Our target is a PepSY domain-containing protein.

Target sequence: MSYVDPDYKTKKAFKEAVTAGIEHRTYSYAGVFPTKQDGHDVIEGPHYPKAHAWYAEVEVSDGVVIKVVA

Starting nanobody, numbered sequentially along its chain: QVQLQESGGGLVQAGGSLRLSCAASGIAISTNYMAWYRQTPGKQRERIAIIFLTGYTDYVDSVKGRFTISRDDAKNTMYLQMNSLIPEDTAVYYCNLDKDIEDGLETFWGRGTQVTVSS

Predicted starting complex, target first:
Amino acid sequence: MSYVDPDYKTKKAFKEAVTAGIEHRTYSYAGVFPTKQDGHDVIEGPHYPKAHAWYAEVEVSDGVVIKVVA
Amino acid sequence: QVQLQESGGGLVQAGGSLRLSCAASGIAISTNYMAWYRQTPGKQRERIAIIFLTGYTDYVDSVKGRFTISRDDAKNTMYLQMNSLIPEDTAVYYCNLDKDIEDGLETFWGRGTQVTVSS
């Protein structure tokens, strides 16, 4: 599982930003970019100030979220 | 009313195996996030395995390769297959269901089942 930059309070805000074409890089708790280079990943959001408010399953290409699949 | 009921816990020797079950009622597991947590006295409850809507799974490092989460949507039941058990796996194991709602997650818990691994 990964976090995304930019970070979002809600799943809806994240999905709208992906649709709007905003770039999202995946990263680990330790701040390593990217956590996943290509393939399926799961975003746990938000990272700050409170984690574990939503999950989003995504496809990642070249370390960047390209779509939300669930 | 949503209910989660764990079963399959007990006493097992180190190196042994157990299979935990979590039967859900009042909610379908197929459209929700299902997870196993465990807790030892004096520590916070830890998520050790999760299964997502697409069937994608994730594990904490301490259980990877030994534990397998799965679900049977037709039986509305989630499982945890625990192999190569060690005394450090001794804990209360909790079933968790997280339901996606507009402003976050609605969280449900089972009552827990004790697993004790003897050396």

Every structure and binding effect we discuss is a prediction from computer-built interfaces, not a measurement.

## Mutant 1

Once Y33W/F52L/D100E is made, the predicted interaction is undermined relative to the starting design, our template. In CDR1, Y33 hydrogen-bonds to the target's K11 and Y55 backbone; tryptophan keeps only the packing on Y55. In CDR2, L52 gives up phenylalanine's contacts with target M1 and Y55, while E100 in CDR3 retains the salt bridge to K11. We can't apportion the loss.

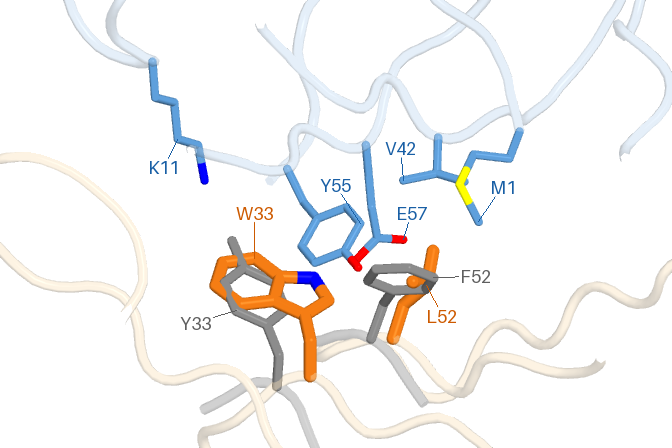
F52L and Y33W beside target M1, K11, V42, Y55 and E57, with old side chains gray, new ones orange and target residues blue. Dashes in these pictures mark polar contacts in a single prediction; only those that persist from model to model count as bonds in the text.

## Mutant 2

The binder bearing Y33W alone is predicted to stick less well than the template. Tryptophan still rests on the target's Y55 and finds a hydrogen bond to E57, but those to K11 and the Y55 backbone disappear. Tyrosine's smaller, hydroxyl-tipped ring probably fits this spot better.

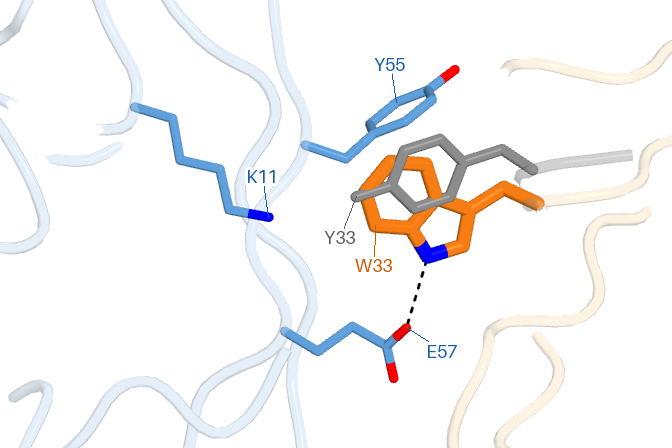
Y33W with target K11, Y55 and E57.

## Mutant 3

With D100Y, computed binding goes down. Aspartate forms a salt bridge with the target's K11, whereas tyrosine merely lies against it. We can infer that this lysine prefers an opposite charge to extra surface.

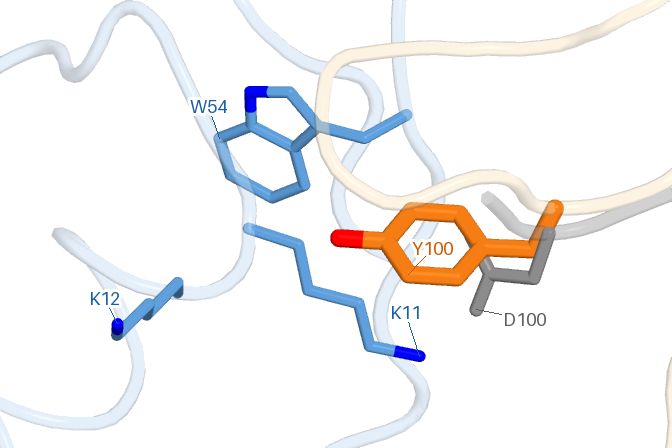
D100Y with target K11, K12 and W54.

## Mutant 4

Where T54I is made, predicted affinity slips. This CDR2 threonine hydrogen-bonds to the target's E57 through both side chain and backbone. Isoleucine, which has no hydroxyl, retains only packing on H40. A small hydrogen-bond donor seems better suited to the glutamate.

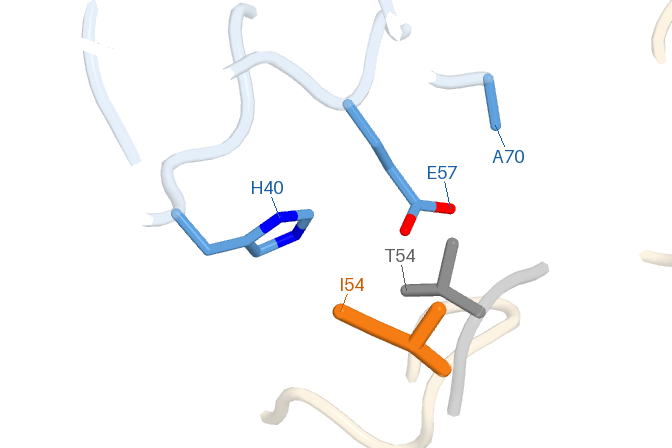
T54I with target H40, E57 and A70.

## Mutant 5

For T54V/Y56N/D98S, predicted affinity is far lower than the template's. Valine removes the hydroxyl facing target E57, asparagine replaces a CDR2 ring lying on target H40 and V42, and serine replaces a CDR3 aspartate that only grazes target Y55. No reliable bound structure emerges, so we know only what was taken away.

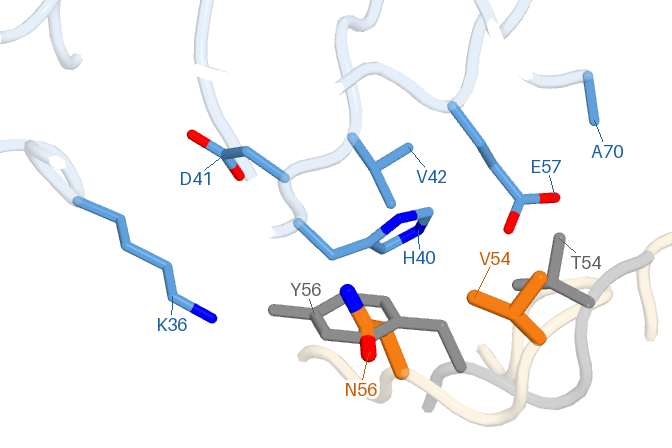
T54V and Y56N with target H40, D41, V42 and E57.

## Mutant 6

Once we make Y33I/L53R/Y56K, the modelled interaction is severely weakened. We remove the tyrosines covering the target's Y55, H40 and V42, and put a positive charge where CDR2's L53 touches target A70. Losing that aromatic surface may matter, but the binder's placement is too uncertain to tell.

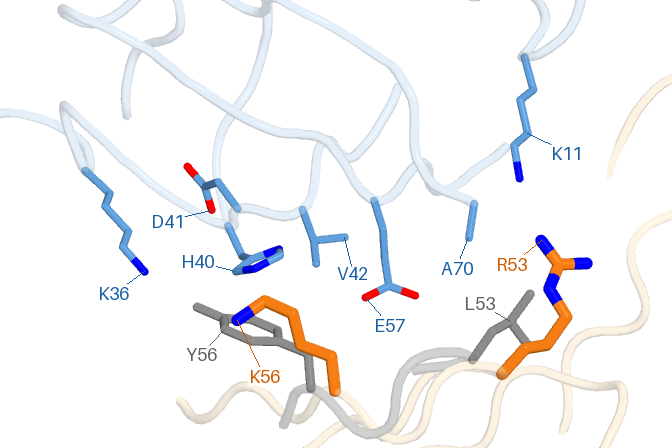
Y56K and L53R with target K11, H40, V42, E57 and A70.

## Mutant 7

The binder carrying L53K/E102H/G104S is expected to hold on more weakly than the template. L53 loses its packing on target A70 and its backbone hydrogen bond to E57, and the new lysine sits near the target's K11. Repulsion is a plausible cause, though untested alone. The CDR3 positions 102 and 104 have little target contact before or after.

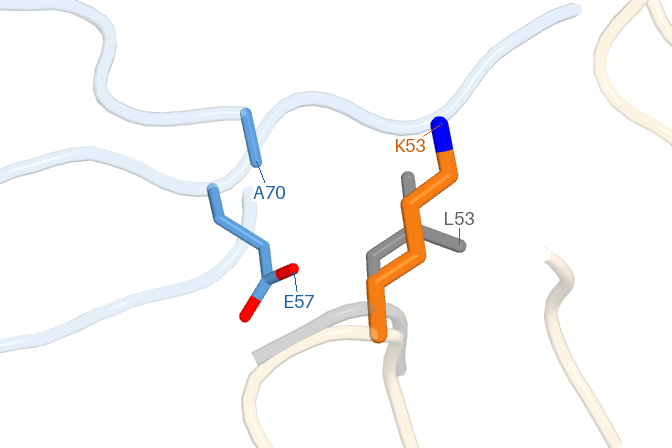
L53K with target E57 and A70.

## Mutant 8

With Y33R/D58E/D100S, predicted binding drops sharply. The edits replace the tyrosine and aspartate that engage target K11, and lengthen the CDR2 aspartate that hydrogen-bonds to the target's M1 backbone. The surroundings of K11 may become too positive, but we have no trustworthy complex to check.

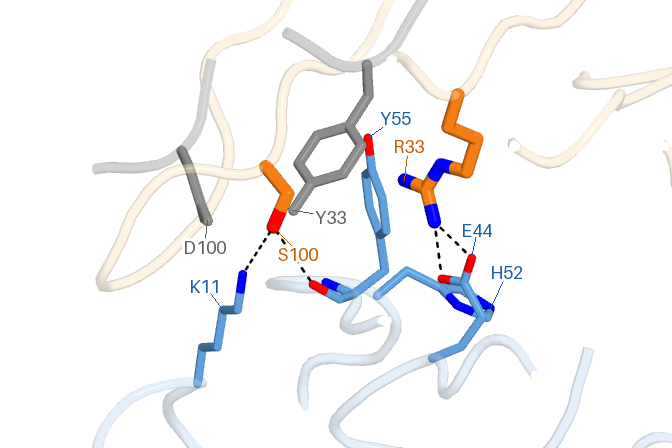
Y33R and D100S with target K11, E44, H52 and Y55.

## Mutant 9

Where T54R is made, computed affinity falls. You might expect arginine to pair with the target's E57, yet no salt bridge forms. It packs along E57 and V69 and keeps the backbone hydrogen bond, but the side-chain bond is gone. As with isoleucine, the missing hydroxyl may be the cost.

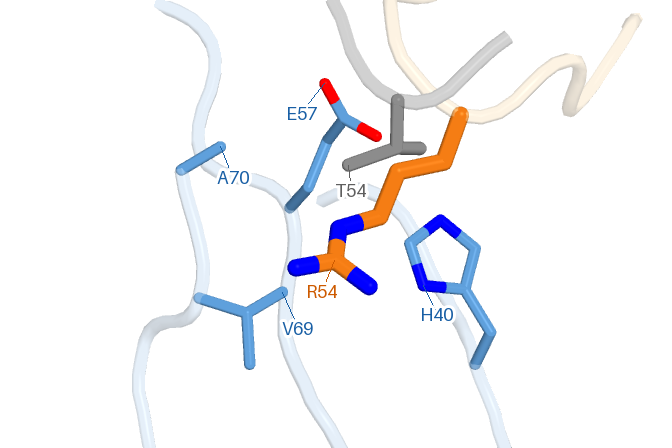
T54R with target H40, E57, V69 and A70.

## Mutant 10

For Y59R, predicted affinity is higher, and this becomes our template. The CDR2 tyrosine has no stable target contact, and arginine only brushes the target's F33 and P34. Its neighbors change more: binder D58 now packs on target F33, and framework V60 on target V32 and F33, while some packing on M1 and H40 is lost. The benefit seems indirect, perhaps a resettling against this target loop.

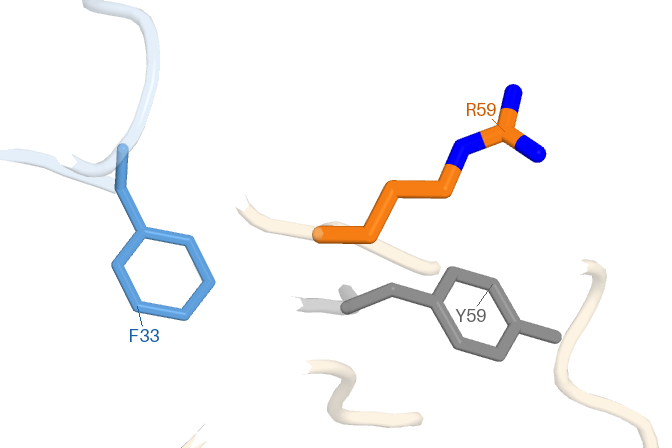
Y59R with target F33.

## Mutant 11

Once F52Y/D58L/L105Y is made, the computed interaction is badly undermined. Binder Y52 adds a hydrogen bond to target E44, and Y105 in CDR3 adds one to the target's H52 backbone. However, L58 loses aspartate's bond to the M1 backbone, and both it and binder V60 come off target F33. Losing that loop may outweigh the new bonds.

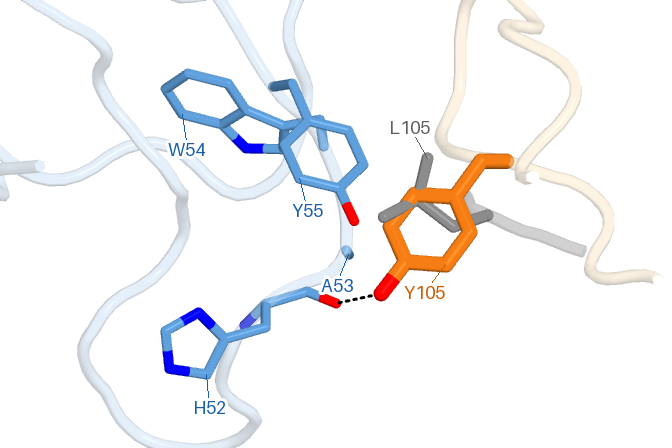
L105Y with target H52, A53, W54 and Y55.

## Mutant 12

The binder bearing Y56V/D58S/D100K is predicted to stick far less well than the template. V56 still touches the target's H40, but loses tyrosine's hydrogen bond to its backbone and the packing on V42. S58 gives up the bond to target M1, and K100 puts a positive charge beside target K11. Any of these could contribute.

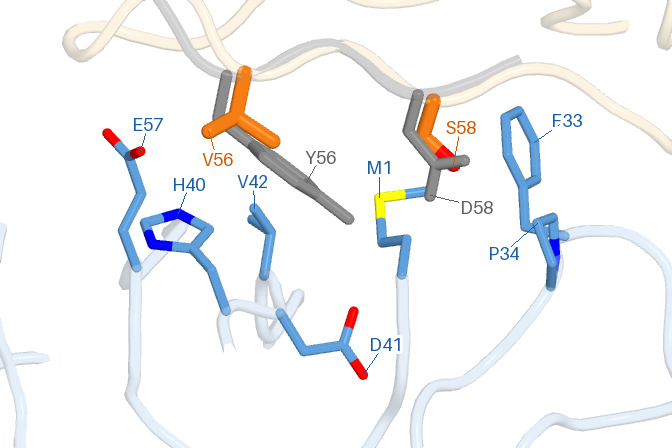
Y56V and D58S with target M1, F33, P34, H40 and V42.

## Mutant 13

With F52A/T54S/D100E, predicted binding goes up, and we carry all three edits forward. A52 gives up the ring's packing on target V42 and Y55, while binder I50 shifts from Y55 onto M1 and V42. S54 keeps a hydroxyl and its hydrogen bonding to target E57. D100 hardly reaches target K11 in the template, but the longer glutamate makes a salt bridge. Since D100E also appears in mutant 1, it doesn't guarantee a gain; the credit belongs to the set.

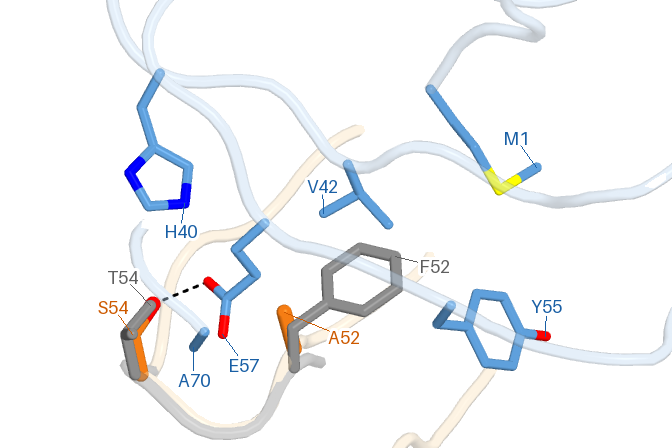
F52A and T54S with target M1, H40, V42, Y55 and E57.

## Mutant 14

Where L53P/L105I/T107D is made, modelled affinity climbs, giving us a new template. P53, like the leucine, only skims target E57, and I105 covers the same target stretch as before, H52 through Y55. In CDR3, D107 turns a faint contact with target H52 into a hydrogen bond. Binder Y33 also gains packing on V42 and E57, and E100 bonds to the target's Y55 backbone. These additions probably help, though no edit is isolated.

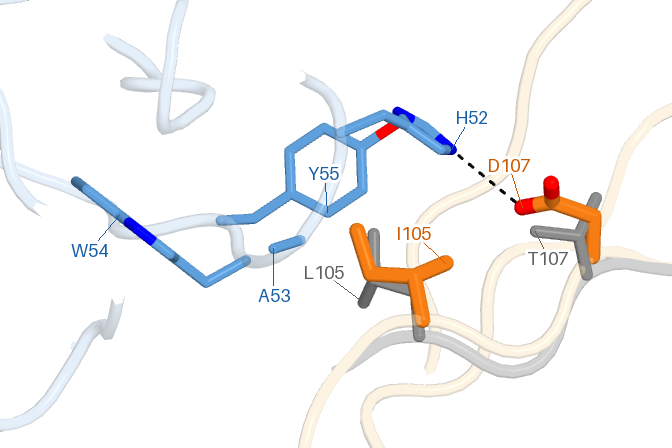
L105I and T107D with target H52, A53, W54 and Y55.

## Mutant 15

For A52F/S54T/I105L, which restores three starting residues, predicted affinity is far lower. Binder F52 regains target V42 and Y55, but binder Y33 loses V42 and E57, and I50 loses M1. T54 keeps only its side-chain hydrogen bond and packing with E57, while L105 touches the same residues as isoleucine. Perhaps the ring now crowds its neighbors, although the contacts don't fully explain so large a drop.

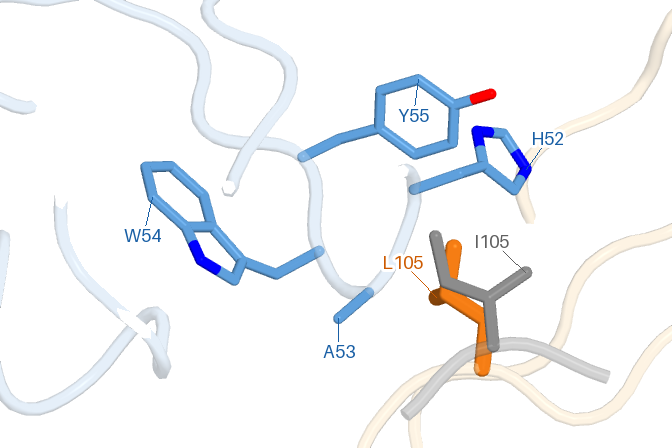
I105L with target H52, A53, W54 and Y55.

## Mutant 16

Once A52D/S54K/R59Y is made, the predicted interaction is greatly weakened. We put an acid where alanine touches the target's acidic E57, remove the hydroxyl bonded to that glutamate, and undo the helpful Y59R. Each is a reasonable suspect, but no dependable binding geometry is found.

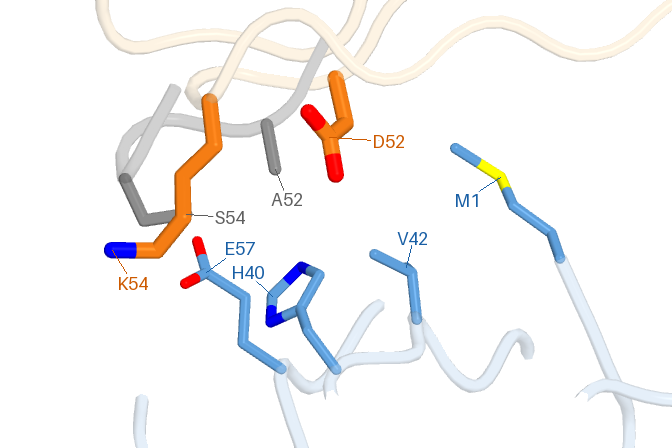
S54K and A52D with target M1, H40, V42 and E57.

## What the target wants

Our best design is mutant 14, carrying F52A/L53P/T54S/Y59R/D100E/L105I/T107D. Its interface is modelled with confidence, and it is predicted to bind far better than the start.

Final sequence: QVQLQESGGGLVQAGGSLRLSCAASGIAISTNYMAWYRQTPGKQRERIAIIAPSGYTDRVDSVKGRFTISRDDAKNTMYLQMNSLIPEDTAVYYCNLDKEIEDGIEDFWGRGTQVTVSS

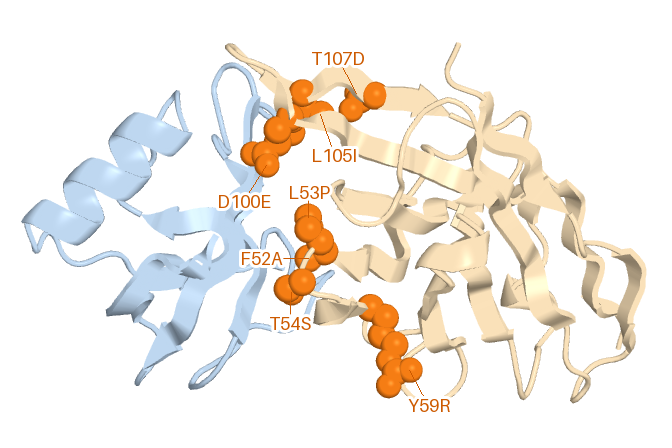
The final complex, with the target pale blue, the binder pale orange and side chains that differ from the start as orange spheres.

The predictions favor binder tyrosines at 33 and 56, lying across the target's strands at Y55, V42 and H40, with an aliphatic side chain at 105 along target H52 to Y55. They favor a small hydroxyl at 54 for target E57, an acid at 100 for target K11 and, within the final combination, alanine at 52 and aspartate at 107.

Arginine at 59 seems to help binder D58 and V60 settle against the target's F33 loop. Framework R47, which pairs with target E44, and I50, which packs on M1, F33 and V42, also carry the interface but are never varied.

The predictions argue against positive charges near target K11, tryptophan at binder position 33, and losing the hydroxyl at 54. They also caution, from combined edits only, against replacing binder Y56 or D58, or returning a ring to position 52 once its neighbors have repacked.